# Antibody swaps against a DUF4625 protein

The target is a DUF4625 domain-containing protein from an Ignavibacteria bacterium. The modelled site spans strands and adjoining loops, mixing aromatic and charged side chains.

Target sequence: MRMILISFFLPLLFLSCSREKQVDFRIYDLDIYSIPIDEESTQQEVYASAKVEGFKTISENGNYKFHILLEADLITPDNKVVQSIARLDTTGVQSEKFGKYLNLEVSFILDEKYPLGKYQILLRGKDLMNNKVSEKRQEFTLD

Starting antibody Fv: VH: EVQLQESGAELMKPGASVKISCKATGYASISNGFEWIKQRPGHSLEWIGEINPKSGTTYYNEKVKGKVTFTADASSNTAYMQLSSLTSEDSAVYYCARAAFGHVYWGQGTTLTVSS VL: DIELTQSPATLSVTPGDSVSLSCRASQSVVSNLHWYQQKSHESPRLLIKYASQSLSGIPSRFSGSGSGTDFTLSINSVETEDFGVYFCQQKLYSPSTFGGGTKLDIK

Modelled complex:
């Protein structure tokens, strides 16, 4: 009786003491901007940067590891969709635990055939450690 | 055109609390949060953390856990950083910063001096 | 936390010289490494984003290169207005971290 009570208390204590707040896998703080490829070019490189948190890490041989896929879809002013116009497949390995989030970026080139106007980026993330997904949509102006 | 204006210099006694403000003007629809950076005399820049005024999401450097509290007022586009239980180690210039339009905009810095 | 090691700590040059400033990360930050200039009593000013991306309003004599752990800021033909302290920053991993700086002095 007494030894069983100690055993039940011990697991609850460890669960309470070691349990960190779990945050769902998500993409946030999406910032979209463009810069000319060079000083004379009409082509622009579009960058989509975001924070990614809630990714799963695995522990192996004293290291922590994550694996994340980001893809961007472009929605044109006339509502055409260019799927997976940019892609980032990234991993990280280190001896310390990772911080709360990663700052990740994808980019792609728009040549002069893309009209000026309002576009959207759909940034799609996948946690390749557990297959959870998240996405974030944001408008930007090409001008 | 984006500008960040911080509150003025502060002279404080040990053990007190202080609240530093950072008001953004020039474009109100920026989605990125406000970052806070500390610079002690003779030291490099130290990232303290950030707050997104729209979501209220905050992130703190573990080194400042329990020292710093962020708040924000989305309607006035103003972020606040409160430092508590001040010591001489808190004497520094505190910057706010905000990424927007491919740039990072910085406030002018708030000098905090903590002396007995 | 990601440690950024900048070298040299001080670099003394004559206007017109070309210089290279080094930043080494304790582990790969891919290309999420940014360069700032800070003049005395001023806020930091972003010079180079994502290792090598140029910014409007920054003189073209500033350029960046590198990826992974080894990064370089190059200043072609230093001008008197360029003297100050230069910092690198990684933003891939939270918390974001800065290097110790390189002071660019007039010889």
């Amino acid at each position: 009786m007494r030894m069983i009570l100690i055993s039940f208390f011990l697991p609850l204590l460890f669960l309470s003491c070691s349990r960190e707040k779990q945050v769902d896998f998500r993409i946030y703080d999406l910032d979209i901007y463009s810069i000319p490829i060079d000083e004379e070019s009409t082509q622009q490189e579009v960058y989509a940067s975001a924070k990614v948190e809630g990714f799963k890490t695995i522990s192996e041989n004293g290291n922590y590891k994550f694996h994340i896929l980001l893809e961007a879809d472009l929605i044109t002013p006339d509502n055409k969709v260019v799927q997976s116009i940019a892609r980032l497949d990234t991993t990280g390995v280190q001896s310390e635990k990772f911080g709360k989030y990663l700052n990740l970026e994808v980019s792609f080139i728009l040549d002069e055939k893309y009209p000026l106007g309002k576009y959207q980026i759909l940034l799609r993330g996948k946690d390749l450690m557990n297959n959870k997904v998240s996405e974030k949509r944001q408008e930007f102006t090409l001008d | 055109e984006v500008q960040l204006q911080e509150s003025g210099a502060e002279l404080m006694k040990p053990g007190a609390s202080v609240k530093i403000s950072c008001k953004a003007t020039g474009y109100a629809s920026i989605s990125n949060g406000f970052e806070w950076i500390k610079q002690r005399p003779g030291h490099s820049l130290e990232w303290i953390g950030e707050i997104n005024p729209k979501s209220g999401t905050t992130y703190y450097n573990e080194k400042v856990k329990g020292k710093v509290t962020f708040t924000a007022d989305a309607s006035s586009n103003t972020a606040y950083m409160q430092l508590s239980s001040l010591t001489s180690e808190d004497s520094a210039v505190y910057y706010c910063a905000r990424a927007a339009f491919g740039h990072v905009y910085w406030g002018q810095g708030t000098t905090l001096t903590v002396s007995s | 936390d990601i440690e950024l090691t900048q070298s040299p700590a001080t670099l003394s040059v004559t206007p017109g010289d070309s210089v290279s400033l080094s930043c080494r990360a304790s582990q790969s930050v891919v290309s999420n490494l940014h360069w700032y200039q800070q003049k005395s009593h001023e806020s930091p000013r972003l010079l180079i984003k994502y290792a090598s991306q140029s910014l409007s309003g920054i003189p073209s004599r500033f350029s960046g290169s590198g990826s992974g752990t080894d990064f370089t800021l190059s200043i072609n033909s230093v001008e008197t207005e360029d003297f100050g302290v230069y910092f690198c920053q990684q933003k891939l991993y939270s918390p974001s971290t800065f290097g110790g700086g390189t002071k660019l002095d007039i010889k």

Binder residues are marked HC (heavy chain) or LC (light chain), and unmarked residues are the target's. Numbering is sequential along each chain. Every structure and outcome here comes from computation, with no experiment behind it.

## HC N32→D

What does an acid in the first heavy loop do? HC N32→D comes out far behind the starting design in the prediction. The asparagine only grazes target D29, L30 and D31, and the variant cannot be placed reliably. Repulsion from those target aspartates is a plausible cause.

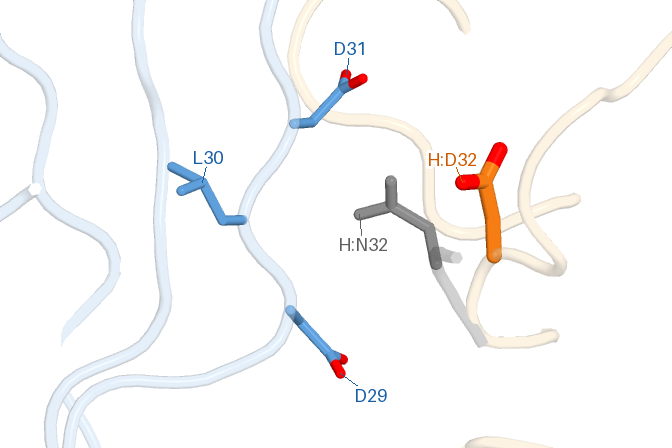
HC N32→D laid onto the earlier pose, with the old side chain gray, the new one orange and target D29, L30 and D31 blue. The close-ups each come from a single predicted structure, whose polar contacts are dashed; the text goes by what most predictions agree on, which may be fewer bonds.

## HC S31→Y and LC Q53→F

How do aromatic rings fare in place of polar groups? Together, HC S31→Y and LC Q53→F come out far behind in the prediction. The serine hydrogen-bonds to the target's L30 backbone, while the glutamine bonds to Y33 and E105 and rests against Y47. Phenylalanine cannot supply those bonds, but the variant has no dependable pose and neither swap can be blamed alone.

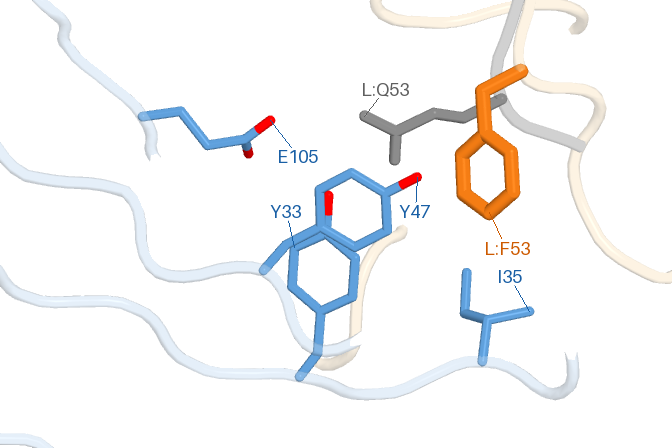
LC Q53→F beside target Y33, I35, Y47 and E105.

## LC N32→W

What about tryptophan in the first light loop? The prediction puts LC N32→W far behind. The asparagine hydrogen-bonds to the backbone of target N103, and no convincing pose emerges with its replacement. The large ring may crowd a spot suited to a small amide.

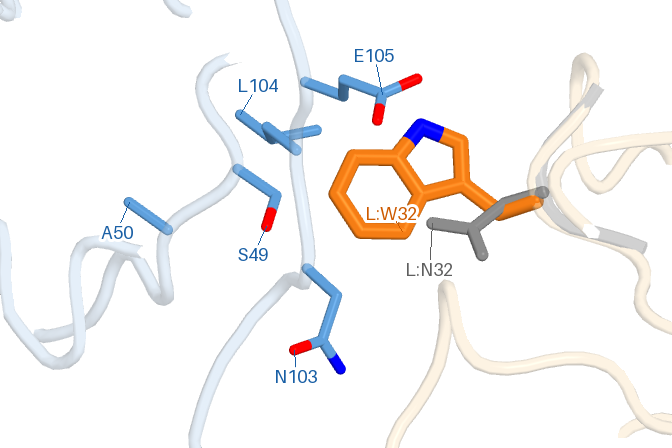
LC N32→W laid onto the earlier pose, near target S49, A50, N103, L104 and E105.

## LC Y93→V

How does a smaller side chain do in the third light loop? LC Y93→V comes out behind in the prediction. Tyrosine lies against target F66, F98 and L102, whereas valine keeps F98 and L102 but misses F66. Its shorter reach seems to outweigh hydrogen bonds gained elsewhere.

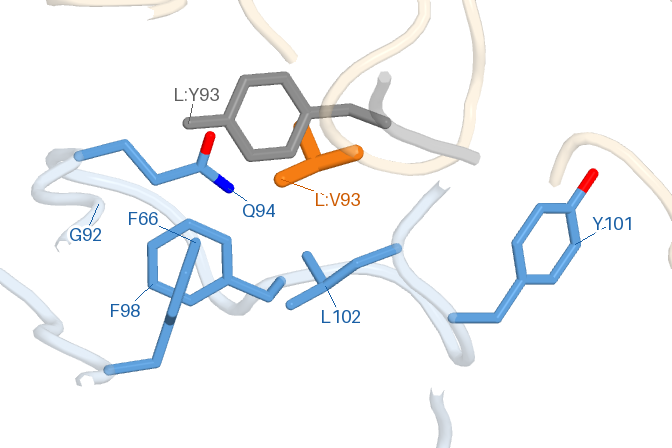
LC Y93→V with target F66, F98 and L102.

## LC Y93→H

And a different ring there? With LC Y93→H, the design comes out far behind in the prediction. Tyrosine's packing gives way to an uncertain pose, perhaps because histidine is too polar for this hydrophobic patch.

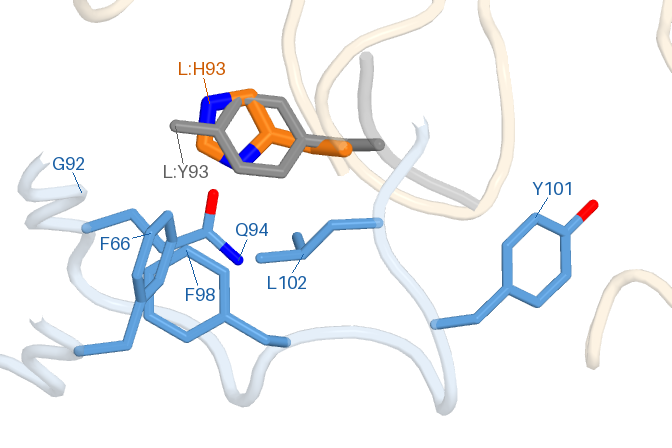
LC Y93→H with target F66, F98 and L102.

## HC T57→N

What does an amide bring to the second heavy loop? HC T57→N comes out ahead in the prediction and becomes the running best. Threonine merely brushes target R26, while asparagine settles against D29, as does HC N52. The pose shifts, and E105 trades its hydrogen bond with LC Q53 for one with LC Y50, so the gain may reflect the wider rearrangement.

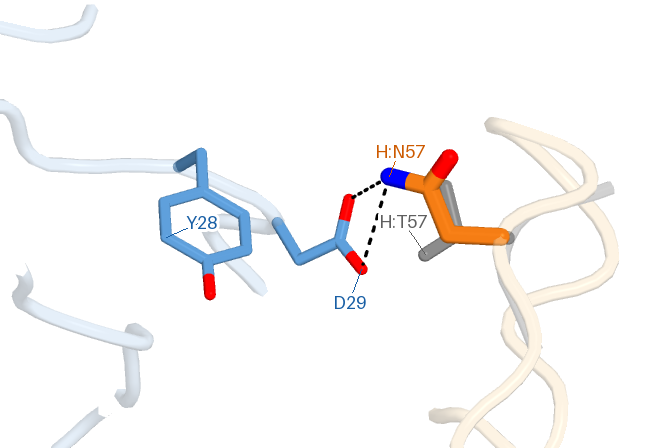
HC T57→N near target Y28 and D29, with the old binder laid onto the new pose.

## HC F101→G and LC S94→G

What happens when both third loops receive a glycine? HC F101→G and LC S94→G come out ahead in the prediction, and both are carried forward. The heavy position gives up packing and a backbone hydrogen bond with target E105, and now skims Y33, I35 and Y47. The light position exchanges serine's hydrogen bond and packing with target Y101 for a backbone-to-backbone bond. HC K54 also gains a bond to Q138. Less bulk may let the loops settle, though the round cannot divide the credit.

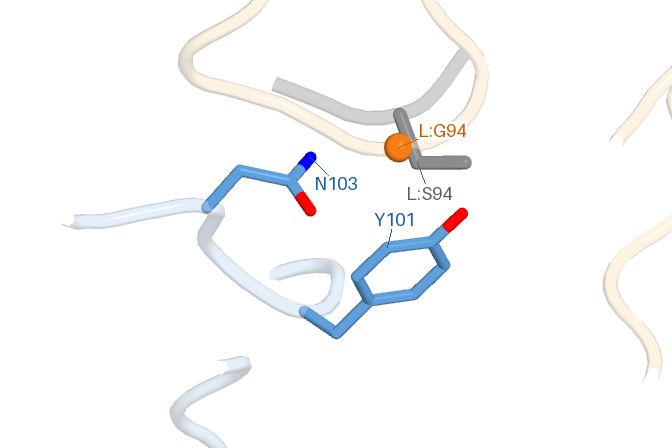
LC S94→G beside target Y101 and N103.

## HC G33→P

How does the first heavy loop respond to proline? HC G33→P comes out behind the running best in the prediction. Glycine's faint touch on target D31 disappears, along with the HC K54 bond to Q138 and the contacts of HC S55 and HC N57 with D29. A stiffer backbone may displace the neighbouring loop.

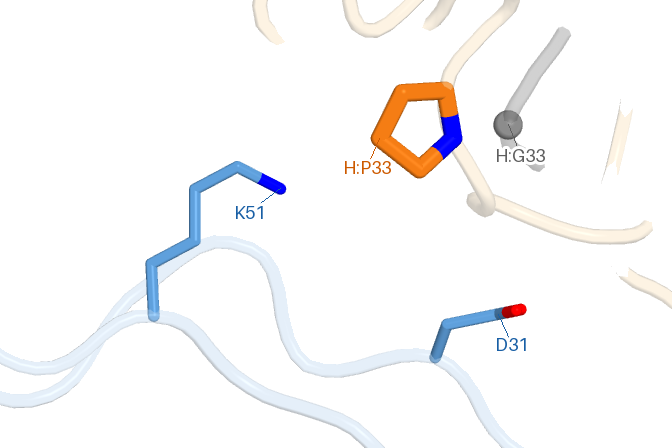
HC G33→P near target D31 and K51.

## LC Y93→M

How does a long, flexible side chain compare with tyrosine? LC Y93→M comes out about level in the prediction and is not kept. Both residues lie against target F66, Q94 and L102. Taken with valine and histidine, this suggests that reach and hydrophobicity matter more than a ring.

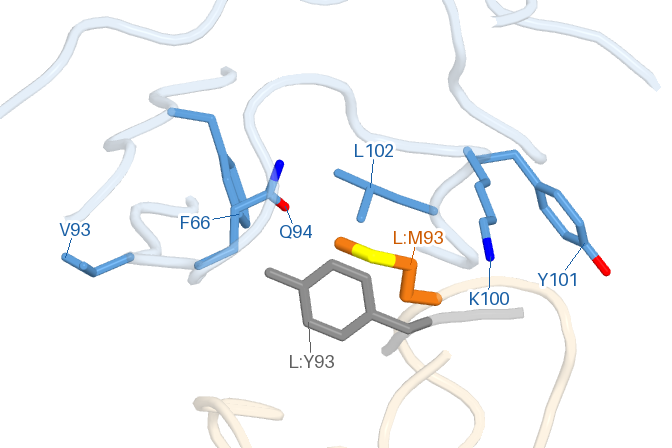
LC Y93→M with target F66, Q94 and L102.

## HC K54→Q

What follows from removing a positive charge? In the prediction, HC K54→Q comes out far behind. Lysine hydrogen-bonds to target Q138, but glutamine finds no lasting partner, and HC N52 loses its bond to D31. Lysine's length and charge probably both suit this acidic neighbourhood.

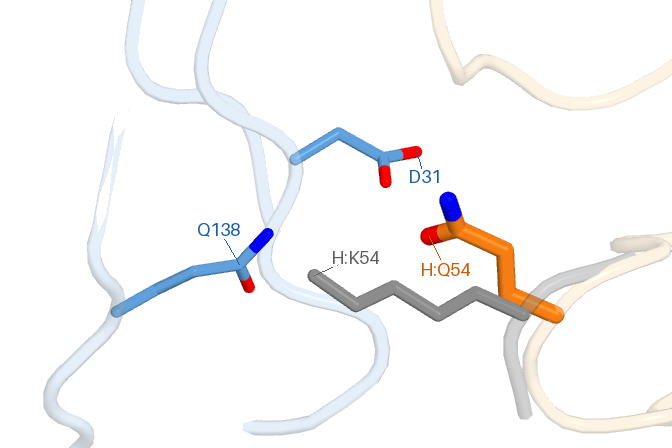
HC K54→Q near target D31 and Q138.

## LC G94→R

What does arginine do in the third light loop? LC G94→R comes out far behind in the prediction. Glycine pairs its backbone with that of target Y101, while the variant finds no trustworthy pose. Arginine may be too bulky for so close an approach.

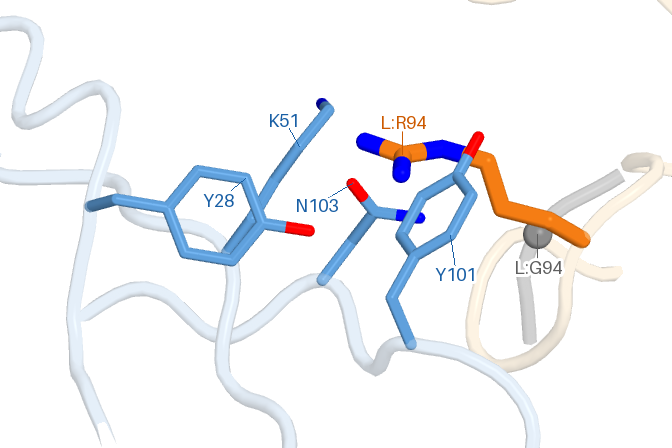
LC G94→R laid onto the earlier pose, near target Y28, K51, Y101 and N103.

## HC A100→P

How does proline fare in the third heavy loop? HC A100→P comes out ahead in the prediction and joins the running best. Alanine hardly reaches target Y33, whereas proline sits against it. Proline rings often pair well with aromatic faces, which may explain the gain.

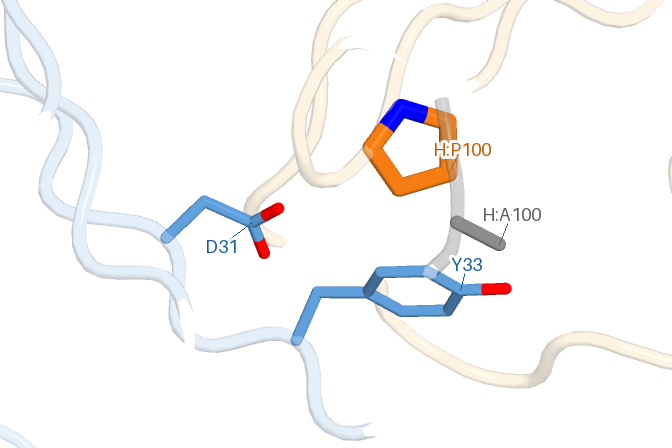
HC A100→P beside target D31 and Y33.

## HC S31→H and HC S55→A

What if two heavy-chain serines change at once? HC S31→H with HC S55→A comes out roughly even in the prediction, so neither stays. Histidine turns a marginal contact into packing against target D31 and Q138, with a hydrogen bond to Q138. Alanine forfeits serine's bond to D29, and HC N57 stops packing there. Gain and loss may cancel.

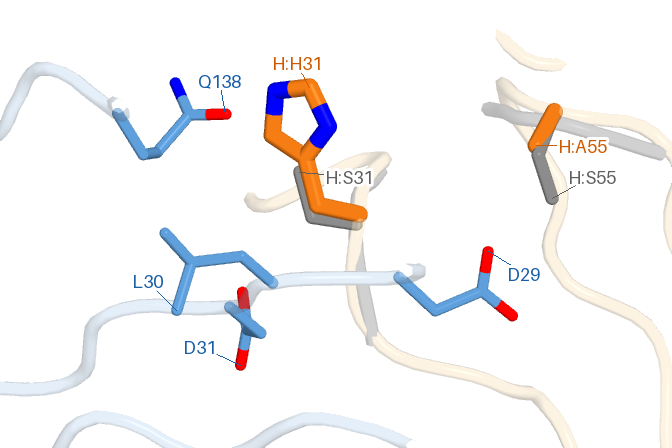
HC S31→H and HC S55→A with target D29, L30, D31 and Q138.

## HC N32→G

What comes of removing this asparagine's side chain? The prediction leaves HC N32→G about level, and the running best stands. By now the asparagine bonds to and packs against target D31, which glycine scarcely meets. HC K54 may compensate, gaining a salt bridge with D31, a bond to the L30 backbone and packing against Q138.

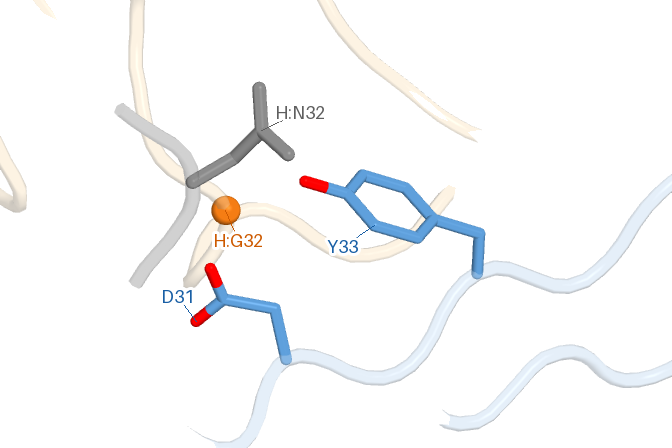
HC N32→G near target D31 and Y33.

## HC N57→Y and HC G102→N

How do larger residues do in the second and third heavy loops? The pair HC N57→Y and HC G102→N comes out behind in the prediction. Tyrosine rests on target Y28 and D29 but lacks asparagine's hydrogen bond to D29. The other position stays peripheral, moving from E105 to E45 and Y47. HC E50 loses its bond to target Y101 while other bonds form, so the contacts give no clear cause.

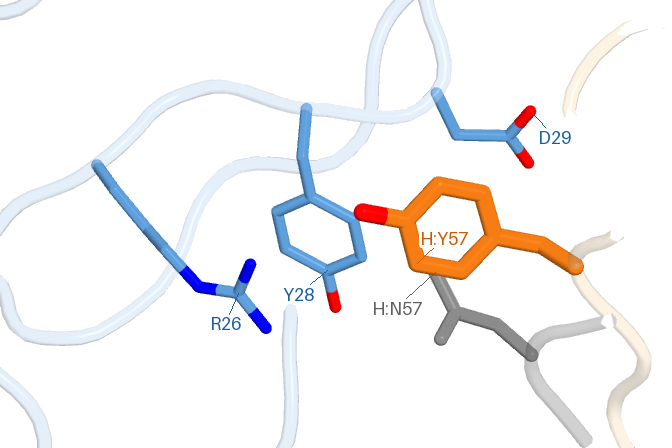
HC N57→Y with target R26, Y28 and D29.

## LC L92→V and LC P95→A

What does trimming the third light loop do? LC L92→V and LC P95→A together come out far behind in the prediction. Valine keeps the backbone pairing with target N103 but loses leucine's packing against L102. Alanine grazes Y101, where proline has no steady contact, and HC E50 loses its bond to Y101. Lost packing, a looser loop or both could be responsible.

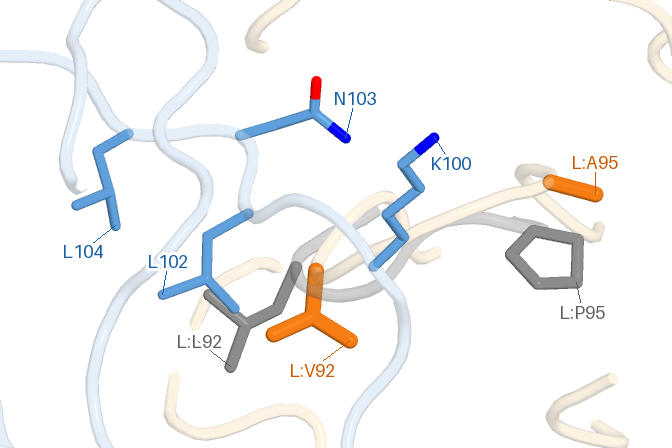
LC L92→V and LC P95→A with target K100, L102, N103 and L104.

## LC G94→R

How does this arginine fare with HC P100 in place? LC G94→R again comes out far behind in the prediction. Glycine's backbone bond to target Y101 gives way to an unreliable pose, consistent with crowding.

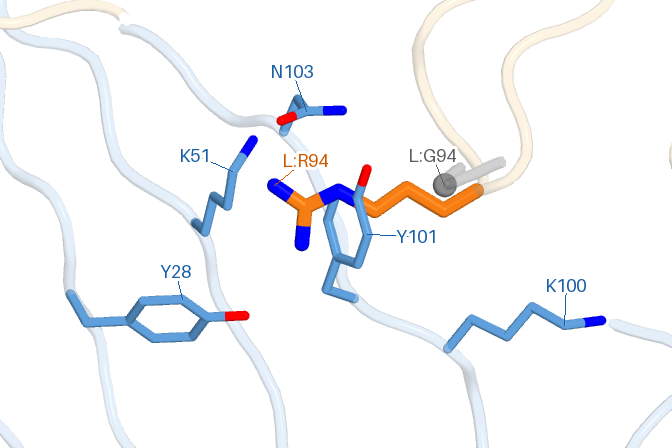
LC G94→R laid onto the earlier pose, near target Y28, K51, K100, Y101 and N103.

## The resulting design

The overall best carries HC T57→N, HC A100→P, HC F101→G and LC S94→G. It comes out far ahead of the start in the prediction, with a confidently modelled interface.

Final sequence: VH: EVQLQESGAELMKPGASVKISCKATGYASISNGFEWIKQRPGHSLEWIGEINPKSGNTYYNEKVKGKVTFTADASSNTAYMQLSSLTSEDSAVYYCARAPGGHVYWGQGTTLTVSS VL: DIELTQSPATLSVTPGDSVSLSCRASQSVVSNLHWYQQKSHESPRLLIKYASQSLSGIPSRFSGSGSGTDFTLSINSVETEDFGVYFCQQKLYGPSTFGGGTKLDIK

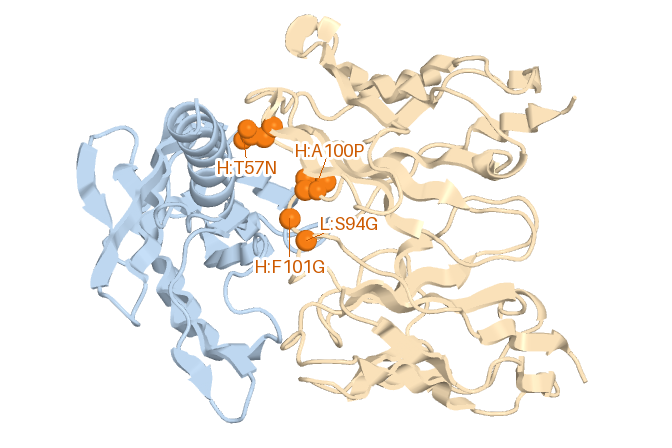
The final complex, with the target pale blue, the binder pale orange and side chains that differ from the start as orange spheres.

## What does this target want from a binder?

Around target D29, D31 and Q138, the predictions favor hydrogen-bonding side chains: HC S55, HC N57 and the long, positive HC K54. Nearby, HC E50 pairs with K51 and bonds to Y101, and HC P100 offers a compact ring to Y33.

Along target Y101 to N103, they favor close backbone pairing through LC L92 and a tiny LC G94, with the small amide of LC N32 alongside. The patch at F66 and L102 suits a long, largely hydrophobic residue at LC position 93, either tyrosine or methionine.

They disfavor an acid at HC position 32, proline at HC 33, glutamine at HC 54, bulk at LC 32 or LC 94, valine or histidine at LC 93, and trimming LC L92 and LC P95 together.